The target is holo-ACP synthase from Micrococcales: MILRNGVDIVDLTDLQRRMDRSQNDLLAAFLTKAEQDYVNGRVDRAGTRWAAKEATMKSLGLGLDVIGPHDVEVVDNGGAPGLILHGGAIRRARELNLTIWTLSLSHTPQFAIASVVAFGESHA

Our starting nanobody, numbered sequentially along its chain, is: QVQLQESGGGLVQPGGSLRLSCAASGTDFMFRAMGWYRQAPGKERELVASISSSGSTNYAESVEGRFTISRDNVKNTLYLQMNSLKPEDTAMYYCRDSNSGSWGQGTQVTVSS

Nothing here has been measured; every structure and outcome is a prediction.

## Mutant 1

We begin with M30I+A33S+S98D. In the binder's CDR1, M30 rests against target R18 and A33 grazes the target's V66–P69 stretch, while S98 in CDR3 meets target V66. Computed binding drops sharply. The model cannot place this mutant reliably, so we cannot say which replacement hurts.

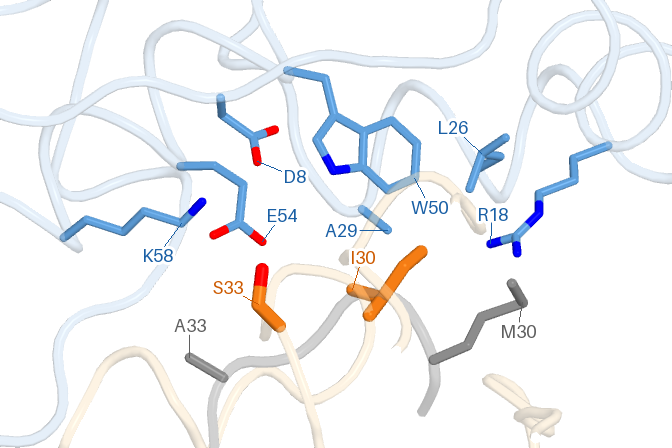
M30I and A33S near target R18 and W50, with old side chains gray, new ones orange and target residues blue. Dashes in these pictures mark polar contacts in a single prediction; a bond that most other predictions lack is treated as absent in the text.

## Mutant 2

Now take S53Q+S56Y, in CDR2. Binder S53 hydrogen-bonds to target W50 and E54, and S56 lies against target K58. The result is a large predicted gain, and this becomes the parent sequence. Q53 gives up those hydrogen bonds to press against target W50, E54 and P69, while Y56 stays on K58. The larger side chains probably cover this helix better, though we cannot divide the credit.

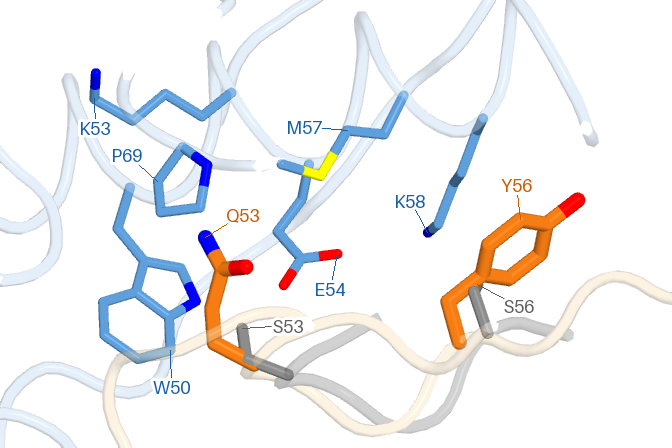
S53Q+S56Y beside target W50, E54, K58 and P69.

## Mutant 3

Q53R puts arginine where glutamine touches target W50, E54 and P69. It is predicted to bind far more weakly. R53 reaches target F30 and W50 and even forms a salt bridge with E54, but binder S54 loses its backbone hydrogen bond to that glutamate. Accommodating arginine may cost more than the charge pair returns.

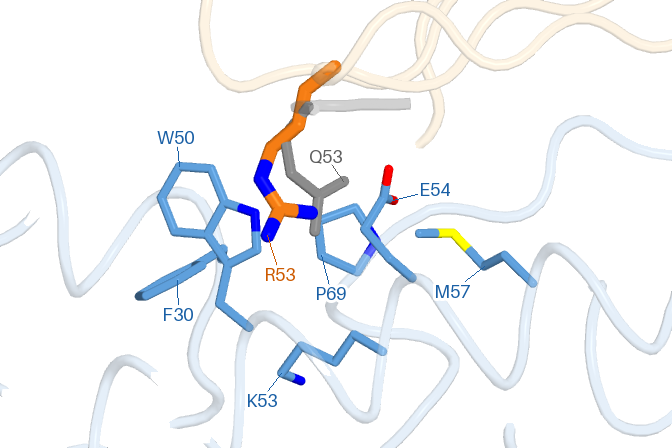
Q53R among target F30, W50 and E54.

## Mutant 4

What about D28W, at a CDR1 position that only brushes target L26 and A29? By the model, this is much less likely to bind. No dependable complex emerges to tell us why.

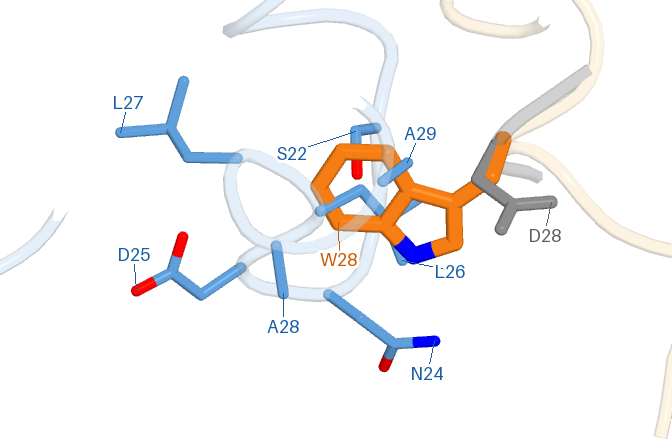
D28W superimposed on the parent's pose, near target D25, L26 and A29.

## Mutant 5

M30I+Q53S replaces a methionine that has packing and a backbone hydrogen bond with target R18, and the glutamine lying on target W50, E54 and P69. Computed binding goes down. I30 keeps only the packing. S53 hydrogen-bonds to target W50 and E54, but binder S54 loses its backbone bond to E54. The new polar contacts apparently fail to repay these losses.

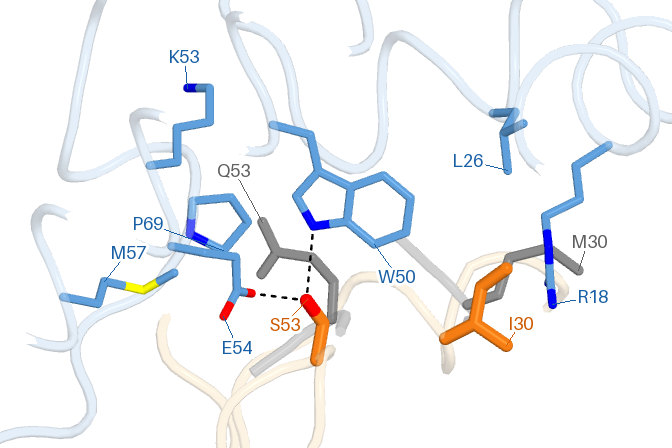
M30I+Q53S with target R18, W50 and E54.

## Mutant 6

Next comes Y56Q+Y59S+N99D. Binder Y56 leans on target K58, while Y59 and N99 just skim target L62 and H70, respectively. We get a large predicted loss and no trustworthy placement. Losing the ring beside the lysine may matter, but that change is not isolated.

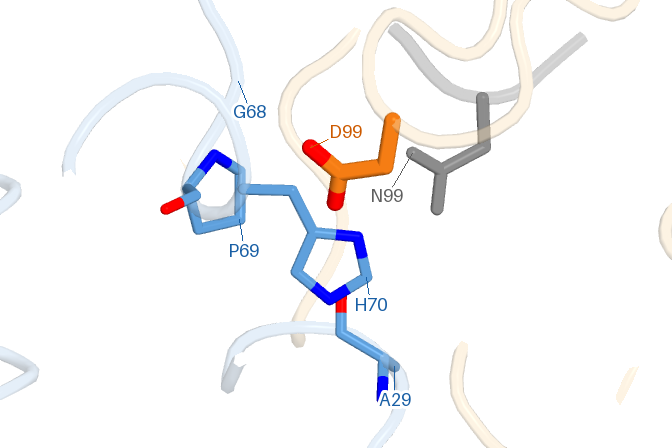
N99D overlaid on the parent's pose, near target P69 and H70.

## Mutant 7

Consider F31M+S50D+S54A. Binder F31 nestles among target R18, L26, A29, F30 and W50. Binder S50 scarcely reaches target L62, and binder S54 hydrogen-bonds to target W50 and E54. The mutant is far inferior by the score. Its docking is uncertain, leaving the cause open.

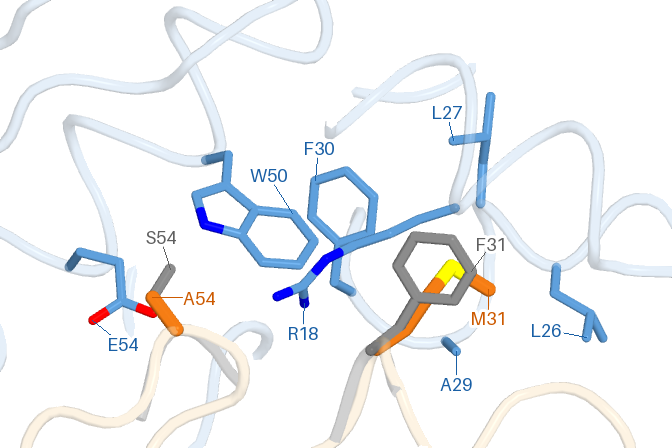
F31M and S54A laid over the parent's pose, near target L26, F30, W50 and E54.

## Mutant 8

F31A alone removes the ring from that same largely hydrophobic patch, around target L26, F30 and W50. It is predicted to bind more tightly, and we carry it forward. A31 touches only target A29, so contacts do not explain the gain. Perhaps a small residue lets the neighbouring loops settle more comfortably.

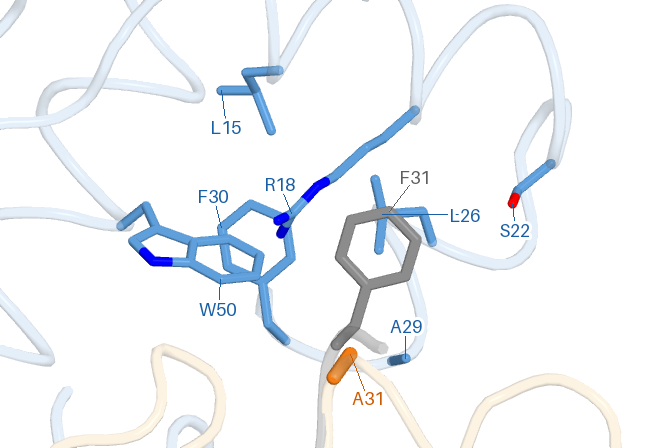
F31A facing target L26, A29, F30 and W50.

## Mutant 9

With S50R+N58D we turn to a target loop, where binder S50 grazes L62 and binder N58 sits against G61 and L62. Computed binding falls steeply. R50 hydrogen-bonds to the target backbone at M57 and G61, and D58 does so at L62. However, binder L47 loses contact with target V66, and binder Q53 with target M57. That suggests the new bonds come at the expense of the surrounding fit.

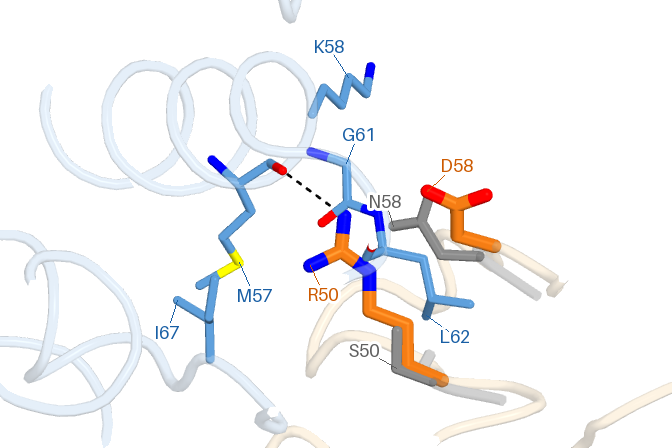
S50R+N58D beside target M57, G61 and L62.

## Mutant 10

S52Y+Y56S+S98E alters the binder's S52, hydrogen-bonded to target E54, along with the residues resting on target K58 and V66. The model finds binding much less likely and settles on no clear arrangement. Crowding at binder position 52 is one possibility among several.

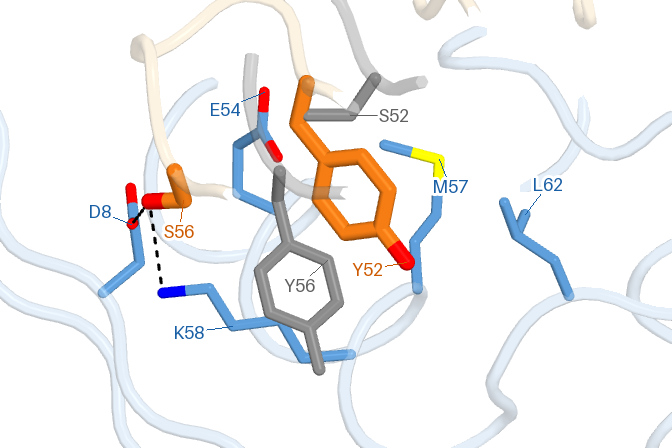
S52Y and Y56S near target E54, M57 and K58.

## Mutant 11

Now try S52T+S54G+N58D. Both serines hydrogen-bond to target E54, S54 also bonds to target W50, and N58 contacts target G61 and L62. Computed binding goes up, giving us a new parent sequence.

T52 keeps the bond to target E54 and adds contact with M57, as you might expect from retaining a hydroxyl and adding a methyl. G54 needs no side chain to keep its backbone bond to target E54, and D58 gains a bond to the target's L62 backbone. Any of these could contribute. Since N58D also appeared in mutant 9, S50R looks the likelier problem there.

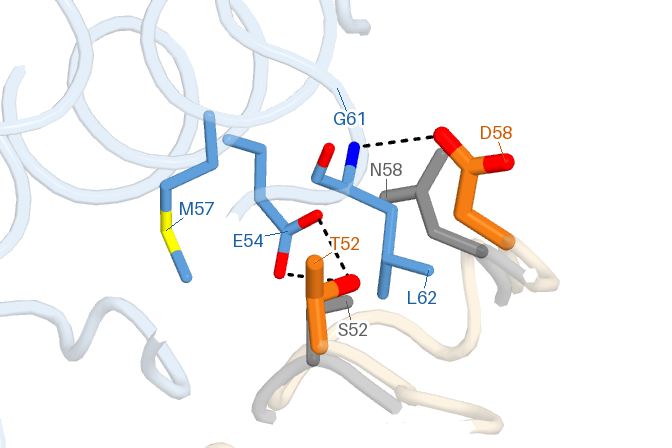
S52T and N58D with target E54, M57, G61 and L62.

## Mutant 12

Y56L exchanges the aromatic ring on target K58 for a branched aliphatic group. This is predicted to bind more weakly. Leucine still touches the lysine, but a flat ring probably covers its long hydrocarbon stem better.

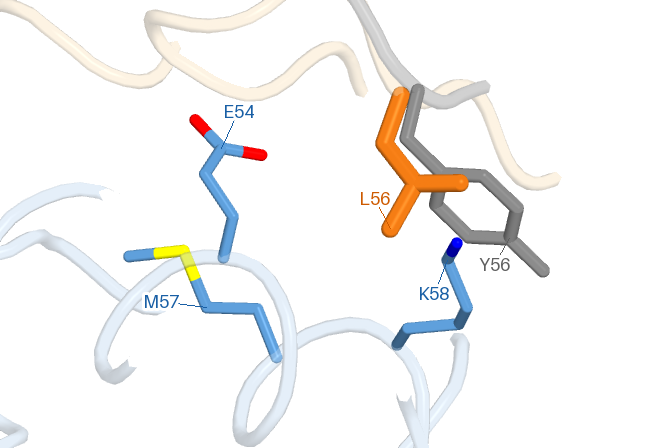
Y56L next to target K58.

## Mutant 13

In G54N+S98R+N99G, we replace the glycine whose backbone bonds to target E54, the serine on target V66 and an asparagine just within reach of target H70. The predicted loss is large. Without a credible complex, we have no contacts to explain it.

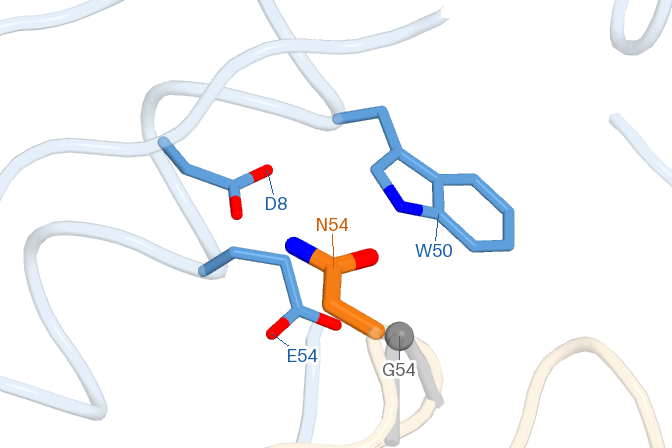
G54N mapped onto the parent's pose, near target W50 and E54.

## Mutant 14

S50Y+G55S changes two binder residues that make only glancing contact, with target L62 and E54 respectively. Computed binding is about unchanged, and the parent sequence stays. Y50 lies against target V66 and I67 and bonds to the I67 backbone, but binder D58 slips off target G61, and S55 adds little. The gains and losses may cancel.

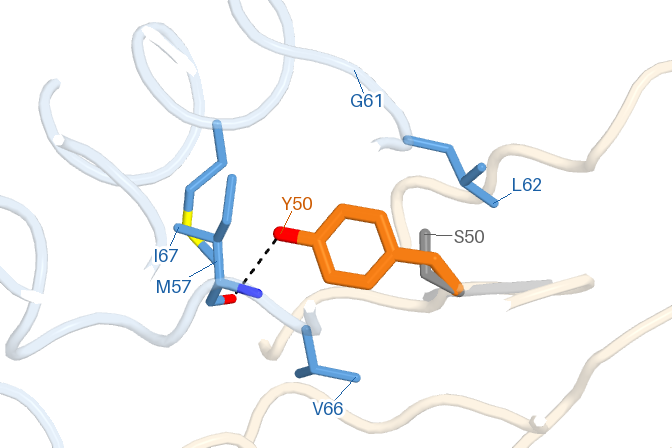
S50Y among target L62, V66 and I67.

## Mutant 15

Here is A31V+A33I+Q53L. Binder A31 touches target A29, and A33 skims target M57 and V66–P69. Binder Q53 contacts target W50, M57 and P69, and in this parent also hydrogen-bonds to E54. By the score, the mutant is markedly inferior.

Yet V31 reaches target L26 and W50, I33 presses on target M57, V66, G68 and P69, and L53 retains much of glutamine's packing. Binder Y37 gains a bond to target D65, while T52 loses target M57. Extra bulk may shift the loops, or the glutamine's amide may be missed.

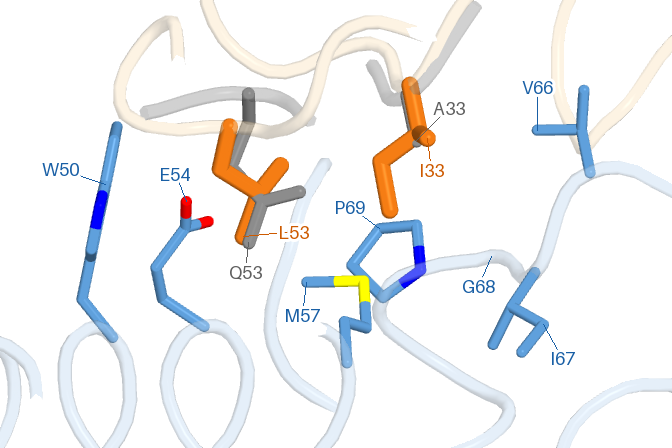
A33I and Q53L near target W50, M57, V66 and P69.

## Mutant 16

D28E+S98T enlarges the binder residues touching target A29 and V66. Predicted binding holds roughly level, and neither replacement is kept. T98 extends to target I67 and G68, and E28 to target D25 and L26. Repulsion between E28 and the target's D25 may offset the added packing.

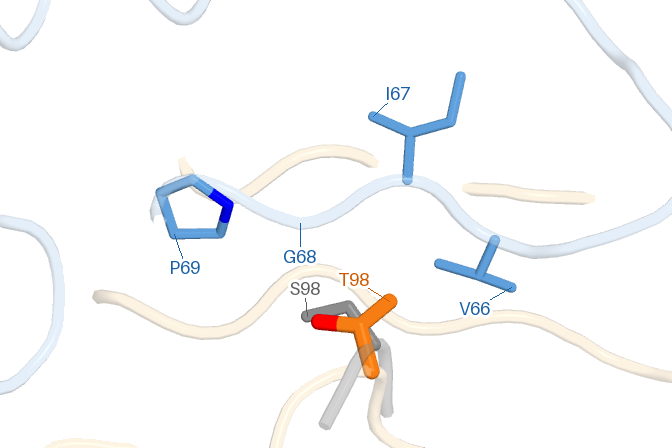
S98T beside target V66, I67 and G68.

## Mutant 17

T52P+S98P replaces the threonine engaging target E54 and M57 and the serine on target V66. Binding becomes far less likely, by the model, with no reliable placement. Proline removes the hydroxyls and restricts the backbone, and either effect could be responsible.

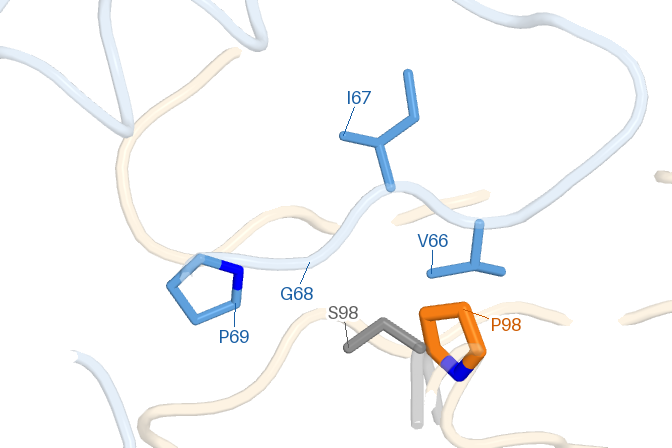
S98P set onto the parent's pose, near target V66–P69.

So the best design is mutant 11, predicted to bind far more tightly than the start, with a confidently modelled interface. It carries F31A+S52T+S53Q+S54G+S56Y+N58D and reads: QVQLQESGGGLVQPGGSLRLSCAASGTDFMARAMGWYRQAPGKERELVASITQGGYTDYAESVEGRFTISRDNVKNTLYLQMNSLKPEDTAMYYCRDSNSGSWGQGTQVTVSS

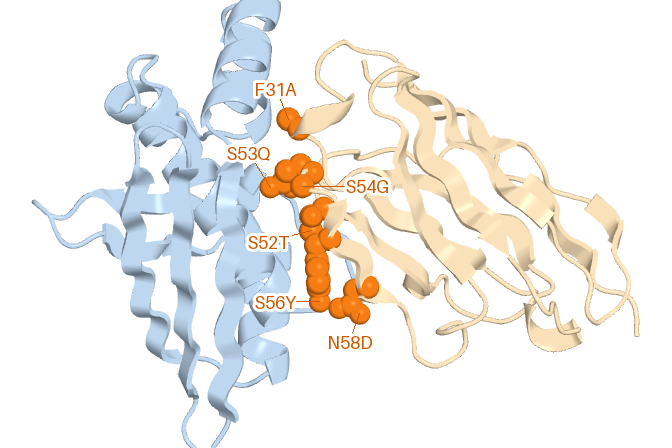
The final complex, with the target pale blue, the binder pale orange and side chains that differ from the start as orange spheres.

What does this target want? The predictions favor a CDR2 fitted closely to the target helix bearing W50, E54, M57 and K58. On the binder, that means a small hydroxyl side chain at 52, glutamine at 53, a small residue at 54 whose backbone can bond to target E54, and tyrosine at 56. Binder D58 engages the adjoining target loop, where framework Y37 and L47 and a small residue at 98 gather around target V66. In CDR1, alanine is favored over phenylalanine at 31, while M30 meets target R18 and L26, and T27 bonds to target D25.

The predictions argue against arginine at binder position 53, leucine at 56 and tryptophan at 28. More tentatively, because they came with other replacements, avoid arginine at 50, tyrosine or proline at 52, and charge or proline at 98. Above all, the model tends not to reward a new contact that displaces those around it.